# Tuning a nanobody against a bacterial acylphosphatase

An arginine stands out on the helical face of this bacterial acylphosphatase, a charged residue among glutamines and hydrophobic side chains. Our binder, a nanobody, is modelled against that face.

Target sequence: MSVNEAHIRVHLWIRGRVQGVFFRQSTWQRAQAIGGLRGWVRNLPDGRVEVLAQGTAPAVEALVTFCRQGPPQARVDQLERQDESPRADLAPFDMIA

Starting nanobody: QVQLVESGGGLVQAGGSLRLSCTASGRTISTDDVAWFRQAPGKERDRVSAIFGGGGVTWYHDSVKGRFTISRDNAKNTVYLQMNSLKPEDTAVYYCAAGFPVVGTGPSSYKYWGQGTQVTVSS

A model of the two together, with the target as the first chain:
Amino acid sequence: MSVNEAHIRVHLWIRGRVQGVFFRQSTWQRAQAIGGLRGWVRNLPDGRVEVLAQGTAPAVEALVTFCRQGPPQARVDQLERQDESPRADLAPFDMIA
Amino acid sequence: QVQLVESGGGLVQAGGSLRLSCTASGRTISTDDVAWFRQAPGKERDRVSAIFGGGGVTWYHDSVKGRFTISRDNAKNTVYLQMNSLKPEDTAVYYCAAGFPVVGTGPSSYKYWGQGTQVTVSS
């Protein structure tokens, strides 16, 4: 499998009132609406939401911009971002446990 | 008070072109999700194109892909829909919709709406 060099990969950790507010589901819905994204979103045991997203820069940045705000009931206090090299190891974007 | 105002509609022959504009006041839409919807008589309001906040990524309904182009001019607080190779099937009222964040794809997902502009494509 080839990795497109025009793609980027970002890893996010989102802190705040972000669980129990449909953050994970809304992130998934947003990713589907954007299209062309691979990766996942999950809730962490410590109360954070974790996102791994890979795709073209415009698609990934659109998802990151959404995550900084979150759905209406969320309050995002901090978003940590780590850029990573893209790899051919991700399925189409989905929610995971 | 947020207002979206569409312009650029009109009567055009099949195969022709139009450019619709949606200008916002009371809100900066440069990082909004903005979409064009259209509604033909007796039909549901359908999303035609969208431009997403943050990355400038665009989406097109299959019926318009390759013919329509959505774009944004942040200095003018305006989103455009360039419509080329128009067909009679494109006849509808076209609406600009905006918000952030938009979750979903239907009309109820968008908070702010314009009044619409009529596009009529004659054969």
């Amino acid at each position: 499998m080839s990795v497109n060099e025009a793609h980027i990969r970002v890893h996010l950790w989102i802190r705040g009132r972000v669980q129990g507010v449909f953050f994970r589901q809304s992130t998934w819905q947003r990713a589907q609406a954007i299209g062309g994204l691979r990766g996942w979103v999950r809730n962490l045991p410590d109360g954070r939401v974790e996102v791994l997203a890979q795709g073209t820069a415009p698609a990934v940045e659109a998802l990151v911009t959404f995550c900084r705000q979150g759905p209406p009931q969320a309050r995002v206090d901090q978003l940590e971002r780590q850029d990573e090299s893209p790899r051919a190891d991700l399925a189409p974007f989905d929610m995971i446990a | 008070q947020v207002q979206l105002v569409e312009s650029g509609g009109g009567l055009v022959q099949a195969g022709g072109s139009l450019r619709l504009s949606c200008t916002a006041s009371g809100r900066t839409i440069s990082t909004d999700d903005v979409a064009w919807f259209r509604q033909a008589p007796g039909k549901e309001r359908d999303r035609v194109s969208a431009i997403f906040g943050g990355g400038g990524v665009t989406w097109y309904h299959d019926s318009v892909k390759g013919r329509f182009t959505i774009s944004r001019d942040n200095a003018k607080n305006t989103v455009y829909l360039q419509m080329n190779s128009l067909k009679p099937e494109d006849t509808a009222v076209y609406y600009c919709a905006a918000g952030f964040p938009v979750v979903g794809t239907g009309p109820s997902s968008y908070k702010y709406w314009g009044q619409g502009t009529q596009v009529t494509v004659s054969s």

All structures and binding effects here are predicted by computer, and none is measured. Numbering runs sequentially along each chain, without an antibody scheme. Each step mutates the reference, the best nanobody so far, which is initially the starting design.

## Step 1: P101Y and V103N

In the binder's CDR3 loop, P101 rests against target F66 and Q69, and V103 against target S26, Q29 and F66. What happens with tyrosine and asparagine there?

The pair brings a large predicted loss, with no reliable placement on the target. Added bulk or polarity beside F66 could be responsible.

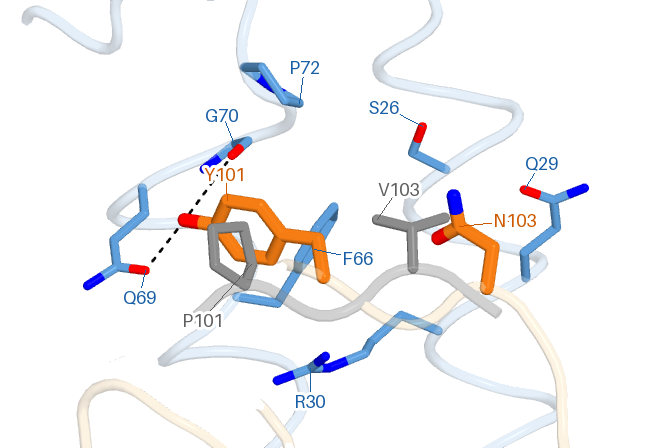
P101Y and V103N with target S26, Q29, F66 and Q69, showing old side chains in gray, new ones in orange and target residues in blue. Each close-up shows one of several predicted models, with close polar atoms joined by dashes; the description keeps to bonds found in a majority of the models.

## Step 2: D33Y and V57L

Binder D33, in CDR1, forms a salt bridge with target R30, while V57, in CDR2, touches target I34, P58 and A59. How do tyrosine and leucine fare?

A large loss is predicted, and the binding mode becomes uncertain. Tyrosine cannot form the salt bridge, though leucine may share the blame.

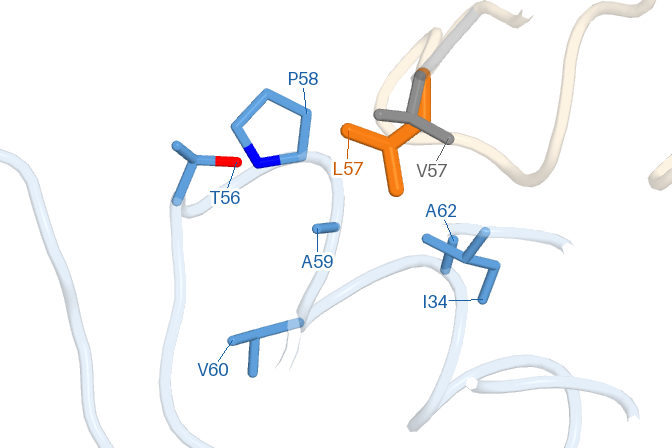
V57L, laid onto the earlier design's pose, with target I34, P58 and A59.

## Step 3: P101Y

What if the proline beside target F66 and Q69 becomes tyrosine, with nothing else changed?

Again the predicted loss is large, and no dependable pose emerges. Tyrosine alone is enough, perhaps because its ring crowds this spot.

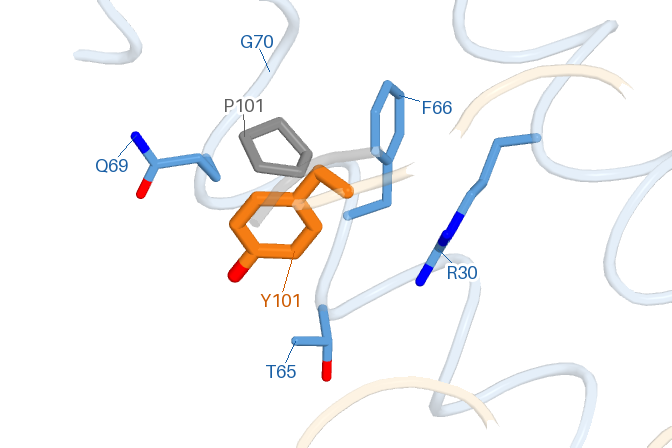
P101Y with target T65, F66 and Q69.

## Step 4: F100I and V102I

In CDR3, F100 contacts target T65 and Q69, and V102 hydrogen-bonds to target R30 through its backbone. What does isoleucine do at both?

The result is a large predicted loss, with no trustworthy complex. Either side chain might reshape the loop, and their effects cannot be separated.

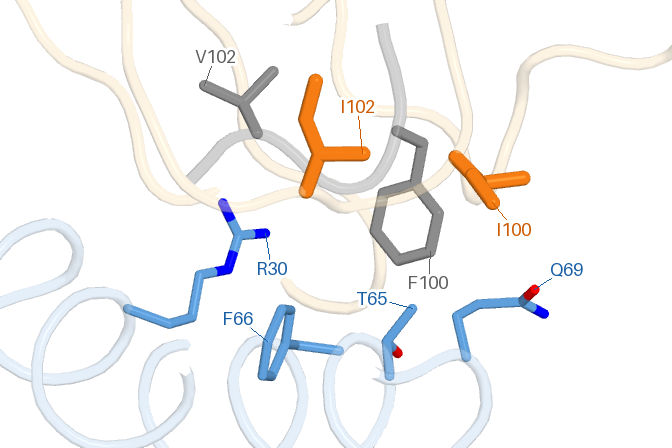
F100I and V102I with target R30, T65 and Q69.

## Step 5: D33S

Binder D33 pairs with target R30. How does a small, neutral serine compare?

Predicted binding suffers a large loss, and the nanobody's position is unclear. Serine can hydrogen-bond but lacks charge, so the ionic pairing probably matters.

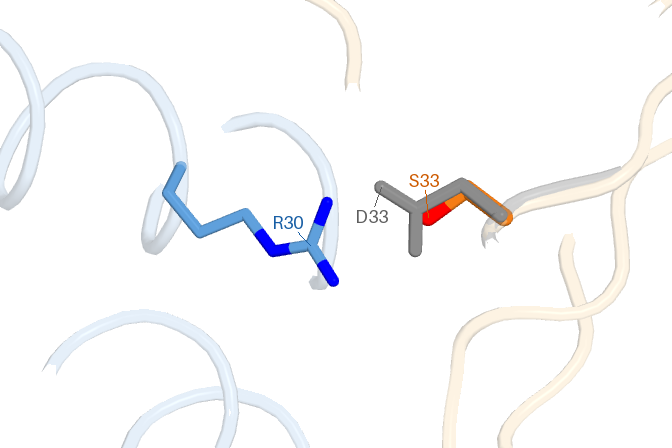
D33S, laid onto the earlier design's pose, with target R30.

## Step 6: F52W

In CDR2, F52 lies against target A33 and I34. What does tryptophan make of that hydrophobic patch?

It gives a large predicted loss and no convincing pose. Its double ring may be too broad for the space.

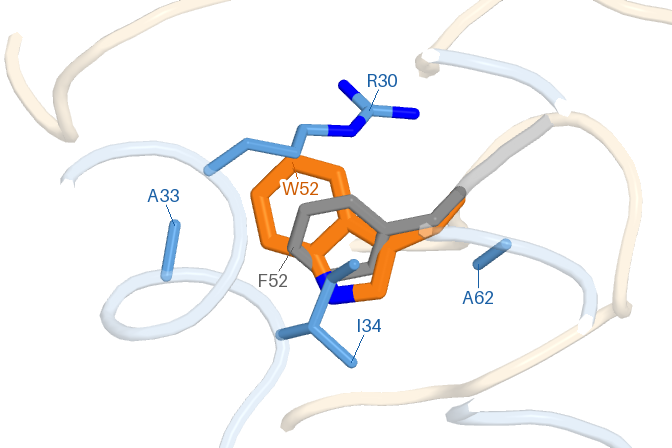
F52W with target A33 and I34.

## Step 7: D33G and F52I

Binder D33 meets target R30, and F52 covers target A33 and I34. What follows from shrinking them to glycine and isoleucine?

Another large loss is predicted, leaving the docking unresolved. Given D33S, the missing charge could suffice, so this says little about isoleucine.

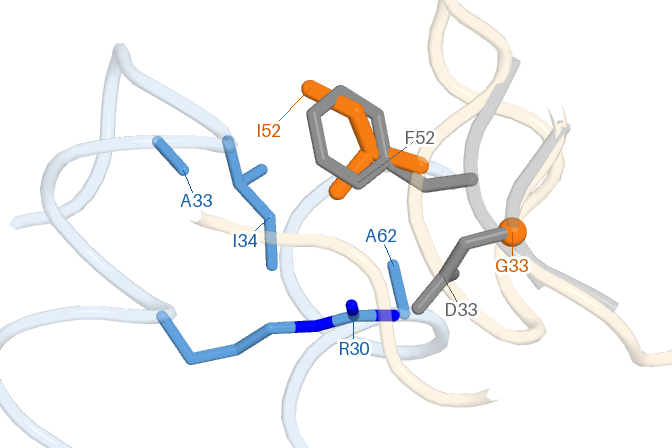
D33G and F52I, laid onto the earlier design's pose, with target R30, A33 and I34.

## Step 8: P101L

Binder P101 still sits against target F66 and Q69. How does leucine do?

This is a predicted gain, and the variant becomes the reference. Leucine keeps both neighbours, while F100 leaves target T65. Binder V103 now reaches target R30, G104 forms a backbone-to-backbone hydrogen bond with target Q29, and framework R47 hydrogen-bonds to the backbone of target A33. Replacing rigid proline with a flexible, nonaromatic residue may let the loop settle closer.

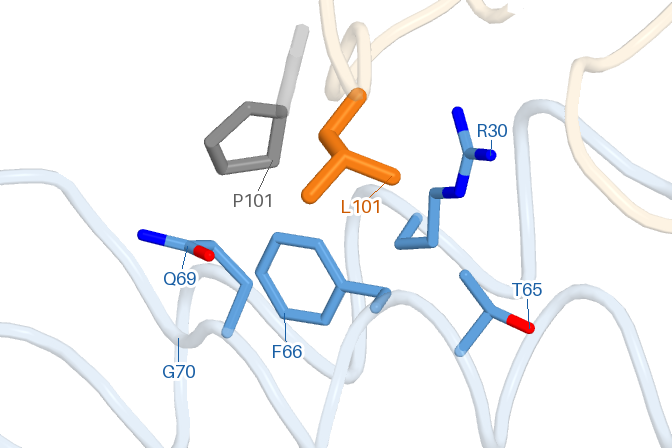
P101L with target R30, F66 and Q69.

## Step 9: V57I

Binder V57 now touches target P58 and A59. What difference does isoleucine's extra carbon make?

The predicted loss is large, with no credible pose. Space at the start of this target helix may be tight.

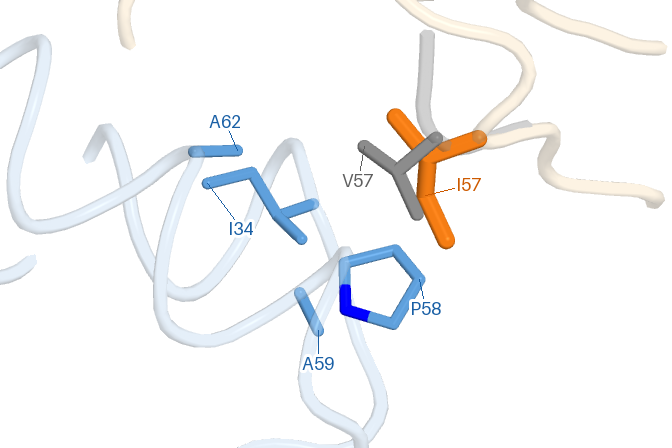
V57I with target P58 and A59.

## Step 10: F52I and T105I

Binder F52 contacts target A33 and I34, while T105, in CDR3, only grazes target Q32 and A33. What if both become isoleucine?

Together they yield a predicted gain and form the new reference. I52 meets target I34, I105 leans on target Q32, and V57 loses target A59. Aliphatic side chains may fit these surfaces well, but neither mutation can be credited alone.

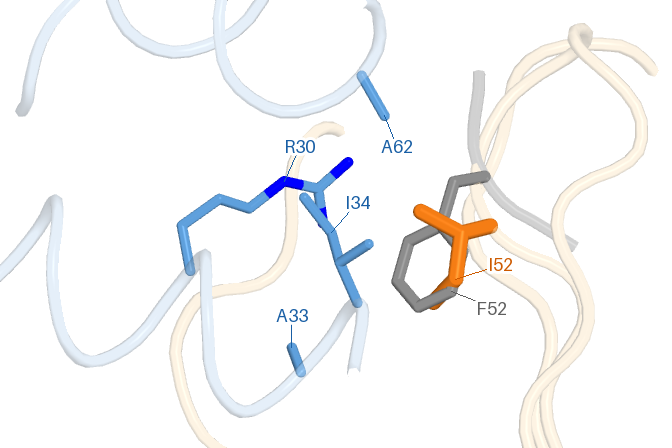
F52I with target A33 and I34.

## Step 11: L101F

Binder L101 lies beside target F66 and Q69. How does phenylalanine compare?

It causes a large predicted loss, although the ring keeps both contacts and adds target T65. The contacts do not explain this, but tyrosine's result also suggests that aromatic rings fit poorly here.

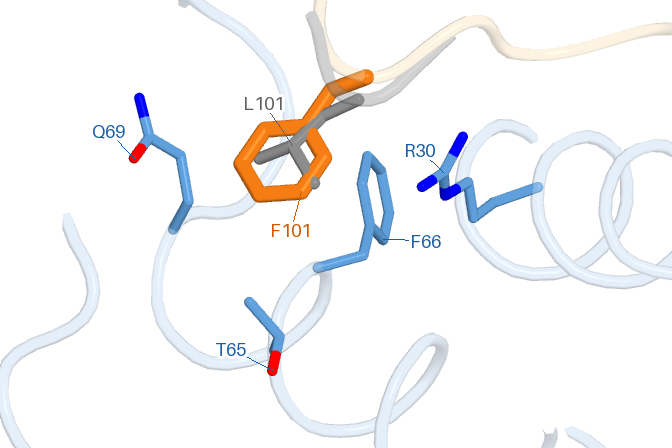
L101F with target T65, F66 and Q69.

## Step 12: V57S

Binder V57 is left touching target P58. What happens with a smaller, polar serine?

A gain is predicted, and S57 joins the reference. It contacts target P58 and A59, while L101 slips away from target F66. Considering V57I, a small side chain probably nestles more easily here.

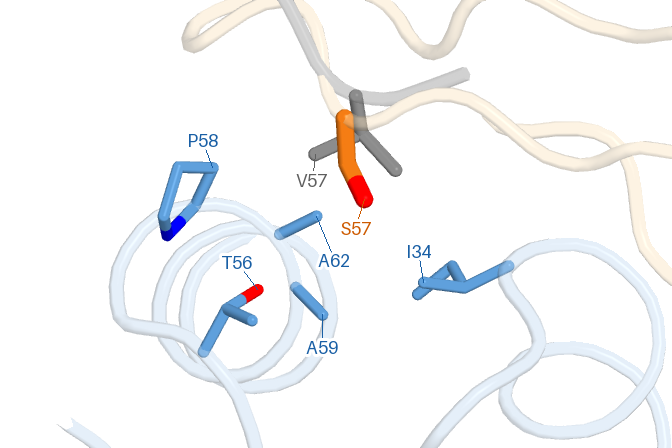
V57S with target P58 and A59.

## Step 13: I105T

Binder I105 rests on target Q32. What does restoring threonine do?

Predicted binding is essentially unchanged, and the reference keeps isoleucine. Threonine also touches Q32, so either branched side chain seems adequate.

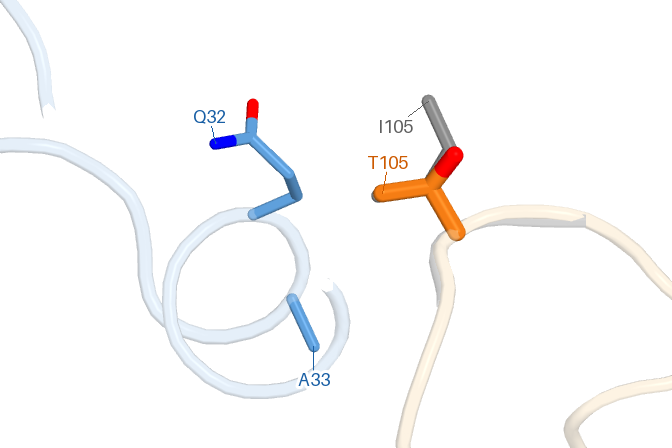
I105T with target Q32 and A33.

## Step 14: L101F

With S57 in place, binder L101 touches target Q69. How does phenylalanine fare in this setting?

It is a predicted loss, milder than before. The ring contacts target T65, F66 and Q69, and binder W59 reaches target G35. The wider contact again fails to help, possibly because the ring strains the loop.

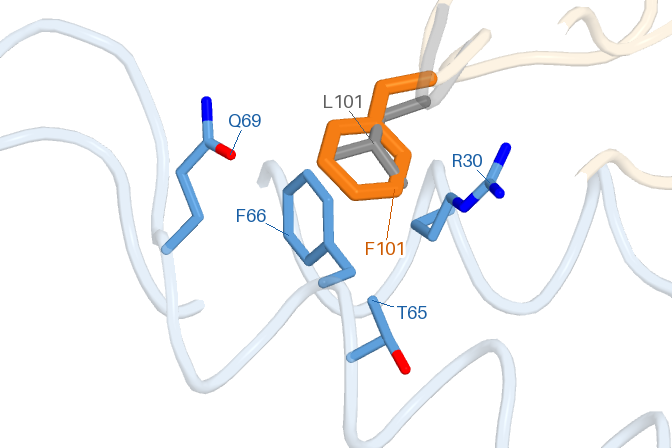
L101F with target T65, F66 and Q69.

## Step 15: I52F and G99A

Binder I52 touches target I34, while G99, in CDR3, has no lasting target contact. What comes of restoring phenylalanine and introducing alanine?

The prediction is about level, so the reference stands. F52 regains target A33, L101 regains target F66, and A99 stays uninvolved. Meanwhile, R47 loses its packing against target A33, and I105 leaves target Q32. These shifts may cancel, and the source of step 10's gain remains unsettled.

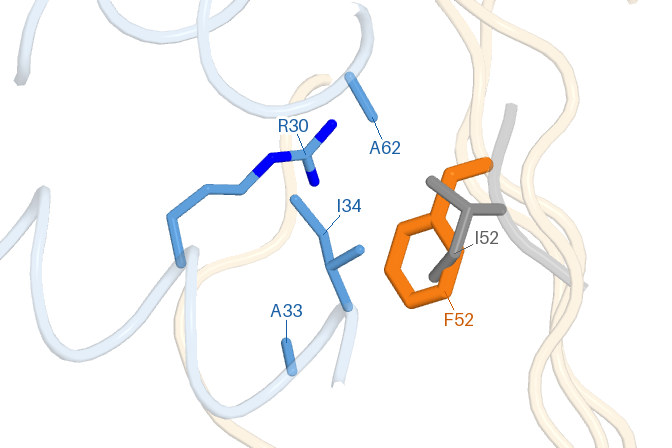
I52F with target A33 and I34.

## Step 16: G104V

The backbone of binder G104 hydrogen-bonds to that of target Q29. What happens when valine adds a side chain?

A large predicted loss follows, and the complex cannot be modelled with assurance. Glycine probably permits a close approach or backbone turn that valine prevents.

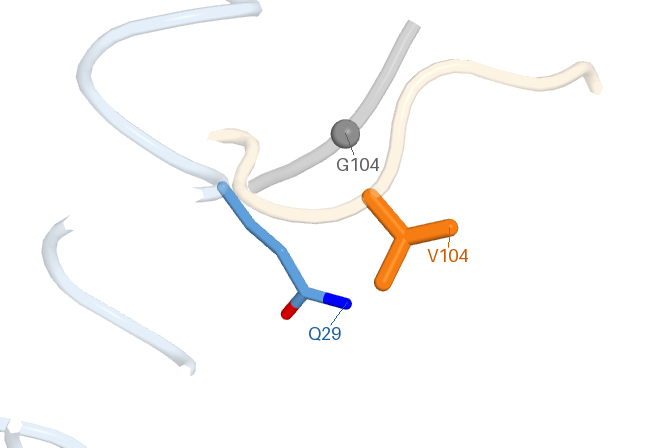
G104V with target Q29.

## What this target wants

The best design comes from step 12 and carries F52I, V57S, P101L and T105I. Its interface is confidently modelled, with a large predicted gain over the start.

Final nanobody: QVQLVESGGGLVQAGGSLRLSCTASGRTISTDDVAWFRQAPGKERDRVSAIIGGGGSTWYHDSVKGRFTISRDNAKNTVYLQMNSLKPEDTAVYYCAAGFLVVGIGPSSYKYWGQGTQVTVSS

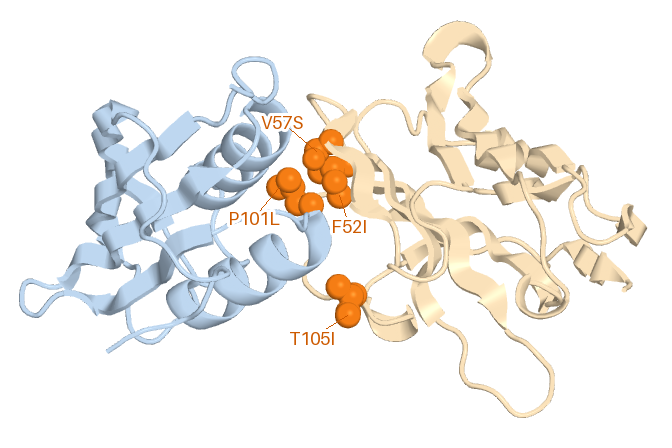
The whole final complex, with the target pale blue, the binder pale orange and side chains that differ from the start as orange spheres.

The predictions favor surrounding target R30 with a negative charge at binder position 33, a backbone hydrogen bond from V102, and the hydrophobic V103, which also touches target Q29 and F66. They favor glycine at 104, bonded to target Q29, and the model retains binder R47 against the backbone of target A33.

Elsewhere on the binder, they favor leucine at 101 beside target Q69 and a small serine at 57 beside target P58 and A59. Isoleucine or phenylalanine appears workable at 52 against target I34, as does isoleucine or threonine at 105 against target Q32.

They disfavor removing the charge at 33, aromatic rings at 101, tryptophan at 52, isoleucine at 57 and valine at 104. On this surface, well-fitted side chains are predicted to matter more than extra contacts.